User: The target is an ATP cone domain-containing protein from Eubacteriales: MKVTKRDGRIQDFDKNKIKVSIMRASDDAKIPLNTSDIENITDSILKEMPEKDVVEVIEIHKVAIKVLKDFGFNKIALLFDEASSLT
The starting antibody Fv is: VH: QVQLVQSGAEVKKPGESLKISCKGSGYDFTKFFIGWVRQKPGKGLEWVGIINPSSGNTRYSPSFQGLVTFSADKSSSTAYLQWSSLQASDTAIYYCARDEPFFADPEFDVWGQGTTVTVSS VL: QSVLTQPPSASGTPGQRVTISCSGGSSNIGLYFVNWYQQLPATAPKLLIYNNNERLSGVSDRFSGSKSGTSASLAISGLQSVDEADYFCAAYDRSVRGALFGGGTKLTVL

Structure prediction before any mutation:
């Protein structure tokens, strides 16, 4: 699976990029997530992603926000949504 | 062609205010963050902070909190860095740089040419 | 003081391979990805390497990056005089909640 970035570059999908983005958002929210929480959220995002060869970063971003809300992390979802507020 | 063009060099005295600009072109300005980076004469790069031009949200390096203010004008695709009271220690080159916001890493792929700010009595 | 540690200088002769180290900690390189910037004299920095080891389009394959633990390395093979520049590593730092740069390495080609 590949990812199209906002600047049009295509790169290999790296789930660790999702993990560090969630970790940053949880730090910003002052709601620390442990490793197990981050792994479970990331795994749920991967399961809800569309089955495509190439996925846009904005599609991943939308799935991540939905999953964070489903886990009850609404403040983390809001701070993670900071980049998607550009749309 | 994606580019960031910064305002020209400034010579100021301590205590004066200053606002410098960074205009983006060739891309959707509201899709990327703008970072500010300082380089003192003969020294390395220092992260000043970042602004989301779409929301106006900002984050400052702890070393610059309360010393500078960022703003952005979406309609002119321009970001601003300003001081209310310059000090001699603010003498440096100030760069703006574009950052991809999703992956939470400092990936500055496009840089402005820099604005030289000289503060002396 | 939150800086990534780089040697202040490095040197080599044309054709040699040179490495530039970048030492950080568990709040930055240990958790996050490393980028490398080149700054030619009197110019703005430009991105060379992102995501630890990915080259930006147009960057020579003589440049490569790697990361291990809390440290990163930039390697330049087939050294050329045009490679004389300052080189900076960078990573997100959890304590700063933002970017952190290395102190820079001045590369001289002898």
């Amino acid at each position: 699976m590949k990812v199209t970035k906002r600047d049009g570059r295509i790169q290999d999908f790296d789930k660790n990029k999702i993990k560090v983005s969630i970790m940053r958002a949880s730090d910003d929210a002052k709601i620390p997530l442990n490793t197990s929480d981050i792994e479970n959220i990331t795994d749920s995002i991967l399961k809800e992603m569309p089955e495509k060869d190439v996925v846009e970063v904005i599609e991943i971003h939308k799935v991540a926000i939905k999953v964070l809300k489903d886990f009850g992390f609404n403040k983390i979802a809001l701070l993670f949504d900071e980049a998607s507020s550009l749309t | 062609q994606v580019q960031l063009v910064q305002s020209g060099a400034e010579v100021k005295k301590p205590g004066e205010s200053l606002k410098i600009s960074c205009k983006g072109s060739g891309y959707d300005f509201t899709k990327f963050f703008i970072g500010w980076v300082r380089q003192k004469p003969g020294k390395g790069l220092e992260w000043v902070g970042i602004i989301n031009p779409s929301s106006g949200n900002t984050r400052y390096s702890p070393s610059f909190q309360g010393l500078v203010t960022f703003s952005a004008d979406k309609s002119s695709s321009t970001a601003y860095l300003q001081w209310s009271s310059l000090q001699a220690s603010d003498t440096a080159i100030y760069y703006c740089a574009r950052d991809e916001p999703f992956f939470a890493d400092p990936e500055f792929d496009v840089w402005g040419q820099g604005t030289t700010v000289t503060v002396s009595s | 003081q939150s800086v990534l540690t780089q040697p202040p200088s490095a040197s080599g002769t044309p054709g040699q391979r040179v490495t530039i180290s970048c030492s950080g900690g568990s709040s930055n390189i240990g958790l996050y990805f490393v980028n490398w910037y080149q700054q030619l004299p009197a110019t703005a920095p430009k991105l060379l390497i992102y995501n630890n080891n990915e080259r930006l389009s147009g960057v020579s394959d003589r440049f490569s990056g790697s990361k291990s633990g809390t440290s990163a390395s930039l390697a330049i093979s087939g050294l050329q005089s045009v490679d004389e520049a300052d080189y900076f590593c960078a990573a997100y730092d959890r304590s700063v909640r933002g970017a952190l740069f290395g102190g820079g390495t001045k590369l001289t080609v002898l």
Where do they meet?

Expert: Heavy CDR3 lies against target Lys5, Arg6 and Arg9 and a helical surface including Val57, Ile60, His61 and Phe80. The light chain covers the target helix running from Asn16 to Asp28. Numbering is sequential along each chain. All structures and binding effects here are computed, not observed.

User: Is binding better after light Y92Q/R94K?

Expert: No, it's predicted to be worse. In light CDR3, Gln92 only grazes target Arg24, which the tyrosine lay against. Lys94 keeps the salt bridge to target Asp27 but loses arginine's packing there and on Met23. Either loss could matter.

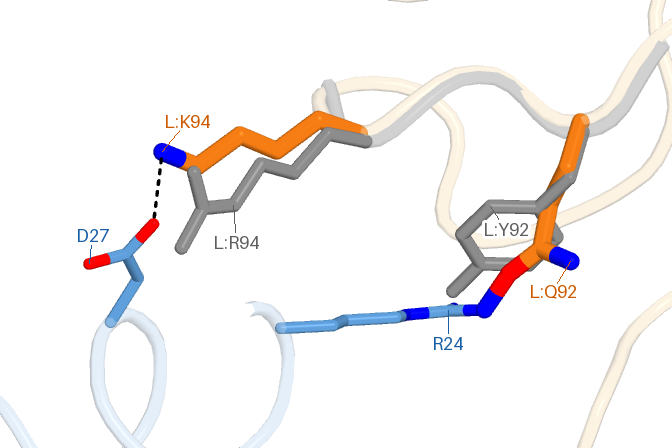
Light Y92Q/R94K near target Arg24 and Asp27, with old side chains gray, new ones orange and target residues blue. Throughout, dashed lines are the polar contacts of just the one model drawn; the discussion ignores those that don't recur across predictions.

User: Is heavy E100W deleterious to binding?

Expert: Yes, severely so in the prediction. Glu100, in CDR3, forms a salt bridge with target Arg6 and a hydrogen bond to its backbone. With tryptophan, no reliable pose emerges. A bulky, uncharged ring probably suits this polar spot poorly.

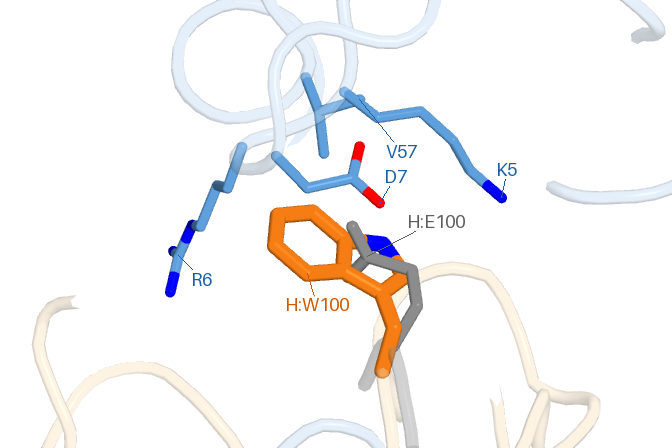
Heavy E100W with target Lys5, Arg6, Asp7 and Val57.

User: Rank heavy P101G against the incumbent: which binds more strongly?

Expert: Neither; they look equivalent in the model, so the incumbent stays. Glycine gives up most of proline's packing on target Arg6, and neighboring CDR3 contacts shuffle. The proline ring seems dispensable.

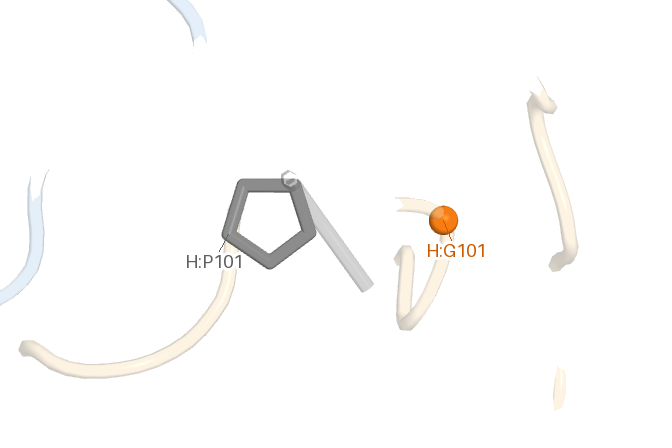
Heavy P101G, with the old binder laid onto the new pose.

User: Is light E54D likely to strengthen binding?

Expert: Yes, a gain is predicted, and this becomes the incumbent. Neither acid at this CDR2 position touches the target steadily, so the contacts don't explain the improvement.

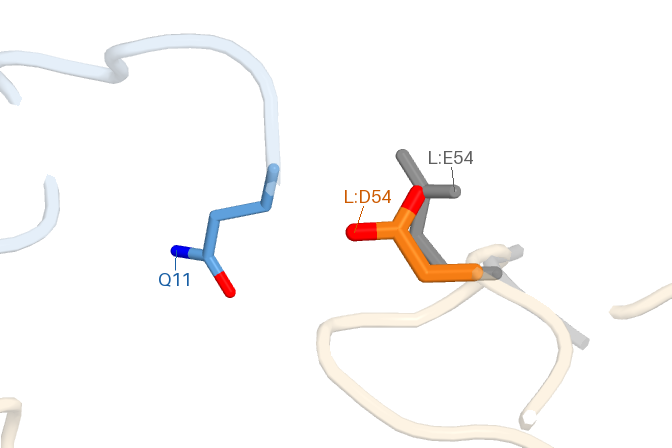
Light E54D with target Gln11.

User: Is the antibody a worse binder after heavy E100D?

Expert: Yes, it's predicted to bind worse. Asp100 makes a salt bridge with target Arg6 but loses glutamate's packing on that residue and the hydrogen bond to its backbone. Charge alone seems insufficient; the extra carbon probably supplies the necessary reach.

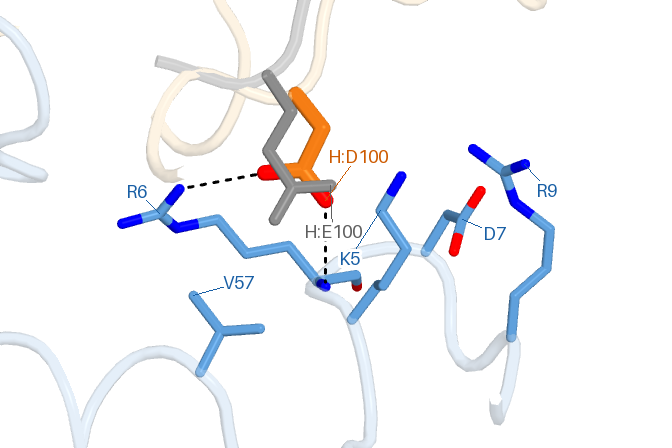
Heavy E100D with target Lys5, Arg6, Asp7 and Arg9.

User: Should I expect heavy D109H with light F33Y to boost binding?

Expert: Yes, a boost is predicted, and both mutations join light E54D in the incumbent. In light CDR1, Tyr33 still packs on target Lys17, while its hydroxyl allows hydrogen bonds to Asp14 and Asn16. In heavy CDR3, His109 makes little contact but removes a negative charge near target Asp7. Both are plausible contributors, and this round cannot separate them.

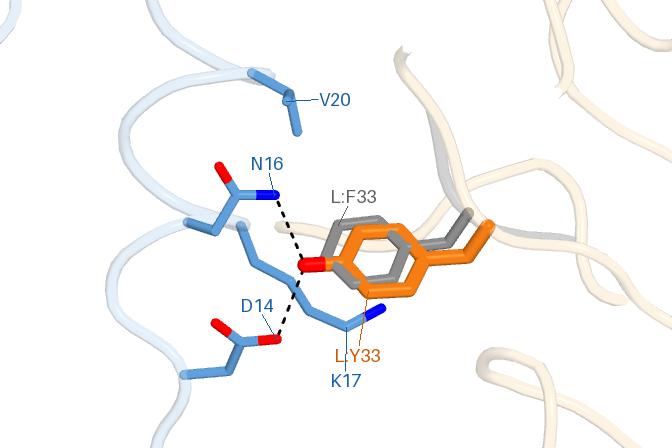
Light F33Y with target Asp14, Asn16, Lys17 and Val20.

User: Is binding better after heavy E100D with light Y33F?

Expert: No, the prediction is far worse. Heavy Asp100 loses the hydrogen bonds to the target backbone at Arg6 and Asp7. Light Phe33 packs on target Asp14 and Asn16 but cannot hydrogen-bond to them. E100D alone cost less in an earlier background, hinting that the hydroxyl matters too.

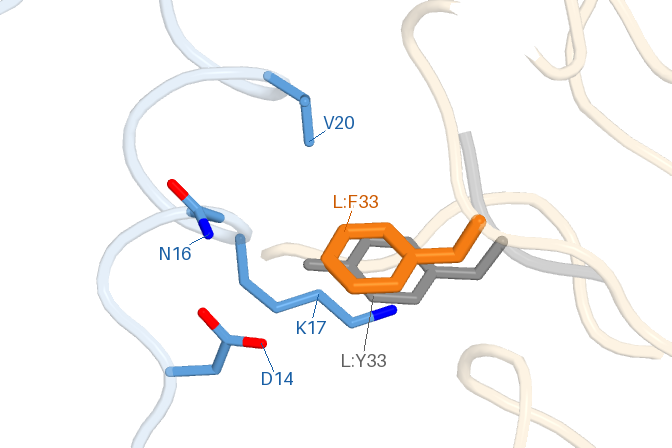
Light Y33F with target Asp14, Asn16, Lys17 and Val20.

User: Is heavy D105E with light Y33F deleterious?

Expert: Yes, it's modelled as deleterious. The longer acid in heavy CDR3 trades a salt bridge with target Arg24 for one with Lys17, and light Phe33 again lacks the hydrogen bonds. The blame can't be divided.

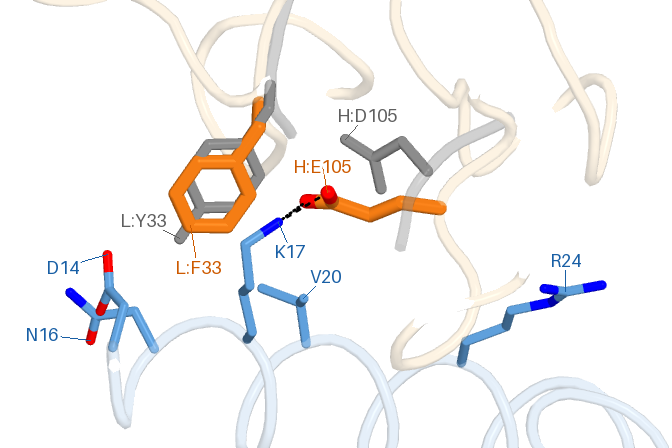
Heavy D105E and light Y33F with target Asp14, Asn16, Lys17 and Arg24.

User: Which binds more strongly, heavy F102Y or the incumbent?

Expert: The incumbent, by prediction. Phe102, in CDR3, rests on target Arg6, Val57, Ile58 and His61. Tyrosine shifts away and only brushes Ser21, Arg24, His61 and Phe80, while heavy Asp105 loses its bridge to target Arg24. A hydroxyl is probably hard to accommodate on this largely nonpolar patch.

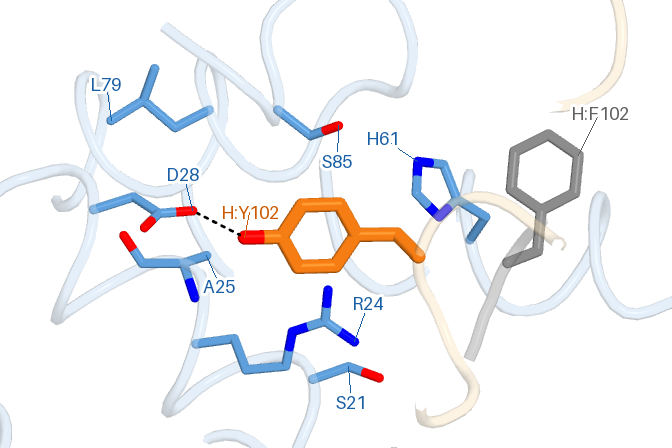
Heavy F102Y with target Ser21, Arg24 and His61.

User: Is heavy K31D likely to strengthen binding?

Expert: No, it's predicted to be neutral and isn't kept. This CDR1 mutation replaces a like-charge approach to target Arg6 with a salt bridge. That sounds favorable, but water may screen the pair enough that it adds little.

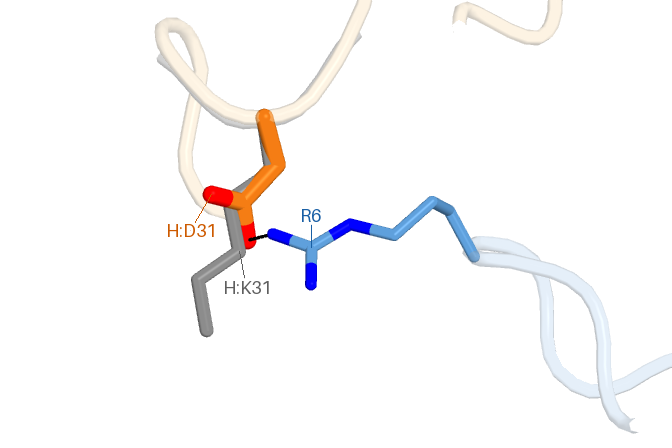
Heavy K31D with target Arg6.

User: Does heavy F33N with light Y33F make a worse binder than the incumbent?

Expert: Yes, a much worse one in the model. Heavy Phe33, in CDR1, packs on target Leu86, whereas the small, polar asparagine just skims Ala83. The light chain also loses its hydrogen bonds to target Asp14 and Asn16, so a hydrophobic and a polar contact go together.

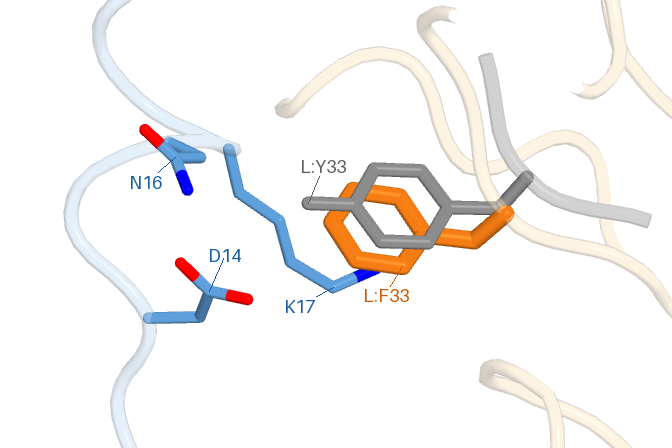
Light Y33F with target Asp14, Asn16 and Lys17.

User: Should I expect a boost from light Y50N/R97E?

Expert: No, expect a steep decline. Framework Tyr50 lies against target Arg9, which asparagine hardly reaches. In CDR3, reversing the charge at 97 breaks the salt bridge with target Asp28. Glu97 finds target Lys30 instead, but that apparently doesn't make up for the losses.

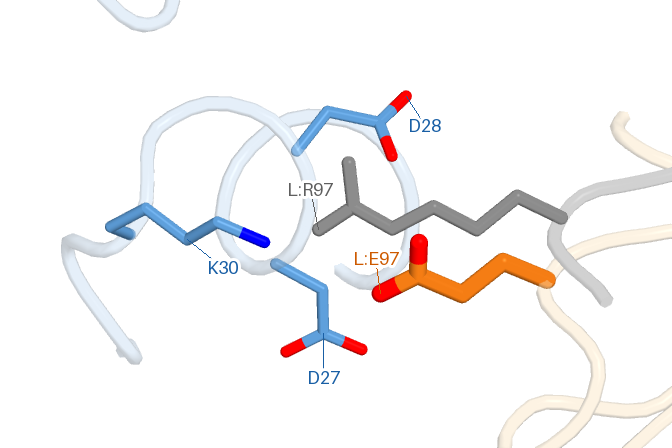
Light R97E with target Asp27, Asp28 and Lys30.

User: Is binding better after light Y33F/Y92F?

Expert: No, it's computed to be far worse, though only two hydroxyls are removed. Phe33 loses the hydrogen bonds to target Asp14 and Asn16. Phe92 still packs on target Arg24, but heavy Asp105 loses its salt bridge to that arginine. The hydroxyl at 92 might help organize this spot, although its effect isn't isolated.

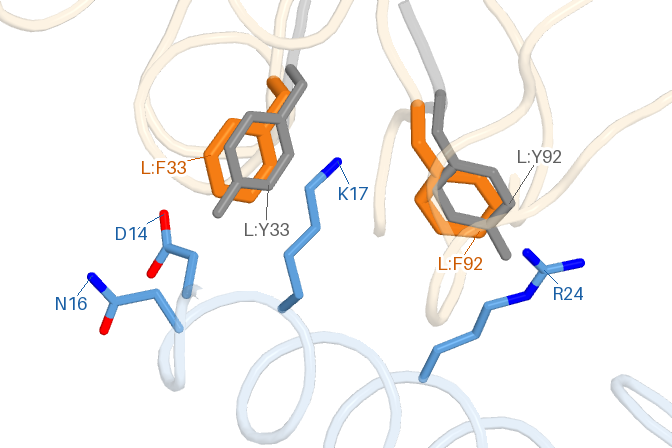
Light Y33F/Y92F with target Asp14, Asn16, Lys17 and Arg24.

User: Is heavy R98I deleterious?

Expert: Yes, the prediction says so. Arg98, at the base of CDR3, has only marginal contact with target Asp7, and isoleucine has no steady contact. Direct contacts explain little; arginine may support the loop or offset nearby negative charge.

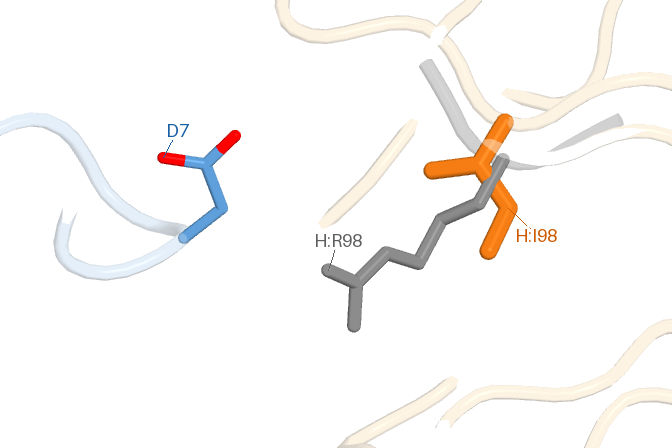
Heavy R98I with target Asp7.

User: Rank heavy F103V with light L56N against the incumbent.

Expert: The incumbent is predicted to bind far more strongly. Heavy Phe103, in CDR3, nestles among target Lys17, Ile18, Ser21, Val57, Ile60, His61 and Phe80. Valine loses that packing and makes just a backbone hydrogen bond to target Arg24. Light Asn56, in CDR2, also gives up leucine's contact with target Arg9, so the cost may be shared.

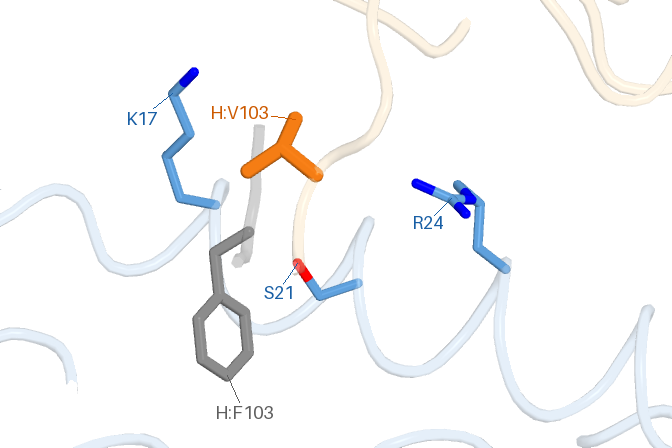
Heavy F103V with target Lys17, Ser21 and Arg24.

User: Is heavy I51V/F103A likely to strengthen binding?

Expert: No, it's predicted to weaken it greatly. Ala103, like valine, leaves the pocket and hydrogen-bonds to target Arg24 through its backbone. Val51, in CDR2, loses only a glancing contact with target Leu86. The missing aromatic ring is the likelier cause, though it is never removed alone.

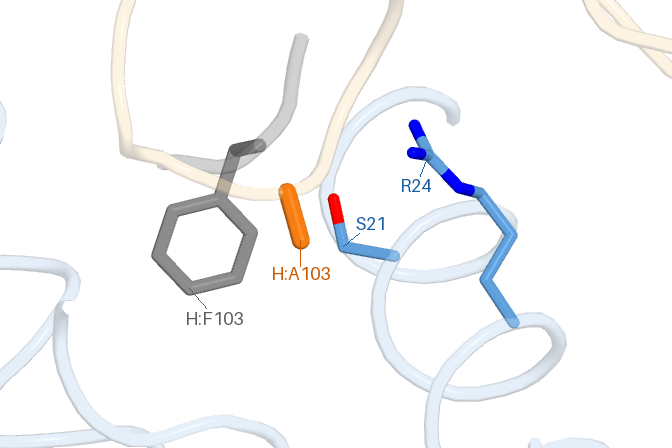
Heavy F103A with target Ser21 and Arg24.

User: Is the antibody a worse binder after heavy H109D with light L31G?

Expert: Yes, much worse by prediction. Heavy Asp109 puts a negative charge back near target Asp7, and light Gly31, in CDR1, loses leucine's packing on target Met23. The whole pose shifts, with heavy Phe33 moving from target Leu86 to Arg24. Either mutation could be responsible.

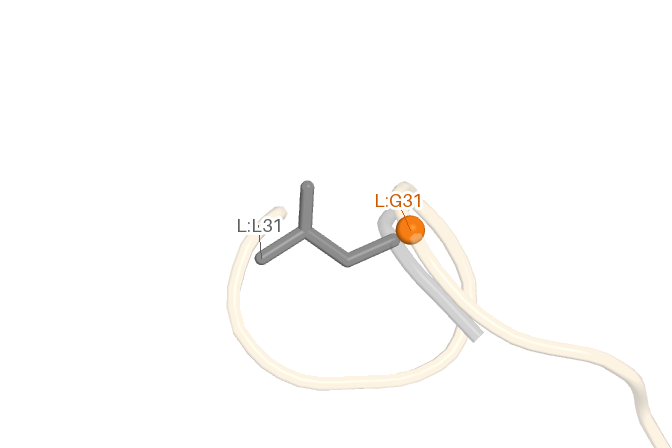
Light L31G, with the old binder laid onto the new pose.

User: Which design comes out best overall?

Expert: The one carrying light F33Y/E54D and heavy D109H: VH: QVQLVQSGAEVKKPGESLKISCKGSGYDFTKFFIGWVRQKPGKGLEWVGIINPSSGNTRYSPSFQGLVTFSADKSSSTAYLQWSSLQASDTAIYYCARDEPFFADPEFHVWGQGTTVTVSS VL: QSVLTQPPSASGTPGQRVTISCSGGSSNIGLYYVNWYQQLPATAPKLLIYNNNDRLSGVSDRFSGSKSGTSASLAISGLQSVDEADYFCAAYDRSVRGALFGGGTKLTVL
It is predicted to bind far better than the start, with moderate confidence in the modelled interface.

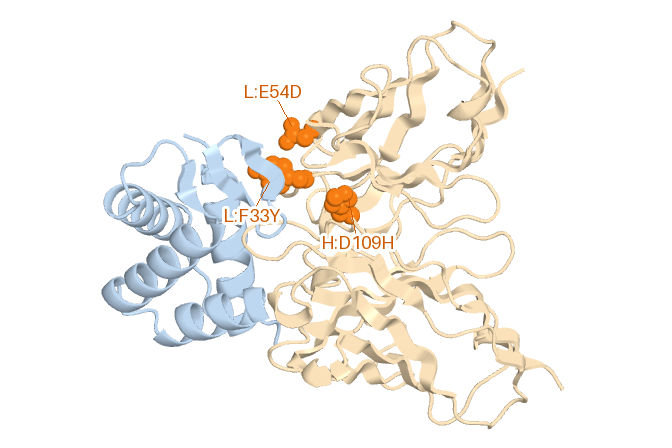
The final complex, with the target pale blue, the binder pale orange and side chains that differ from the start as orange spheres.

User: What does this target want from a binder?

Expert: The predictions favor a hydrophobic center in heavy CDR3, with Phe102 on target Val57 and Ile58 and Phe103 in the pocket by Ile18, Ile60 and Phe80. Beside them, heavy Glu100 has the length to reach the target backbone at Arg6 and Asp7.

Around that center, they favor light Tyr33 hydrogen-bonding to target Asp14 and Asn16, light Tyr92 and heavy Asp105 at target Arg24, and light Arg94 and Arg97 facing target Asp27 and Asp28. Heavy Phe33 covers target Leu86, light Leu31 covers Met23, and light Tyr50 and Leu56 cover Arg9. Support for these outer positions comes from combined mutations, so it is less certain. Heavy Arg98 and light Asp54 are preferred for unclear reasons, while heavy 31 and 101 tolerate the changes tried.

The predictions argue against shrinking the packing residues, adding a hydroxyl at heavy 102, shortening or bulking up heavy 100, and possibly placing an acid at heavy 109. A new salt bridge alone is no assurance of a predicted gain.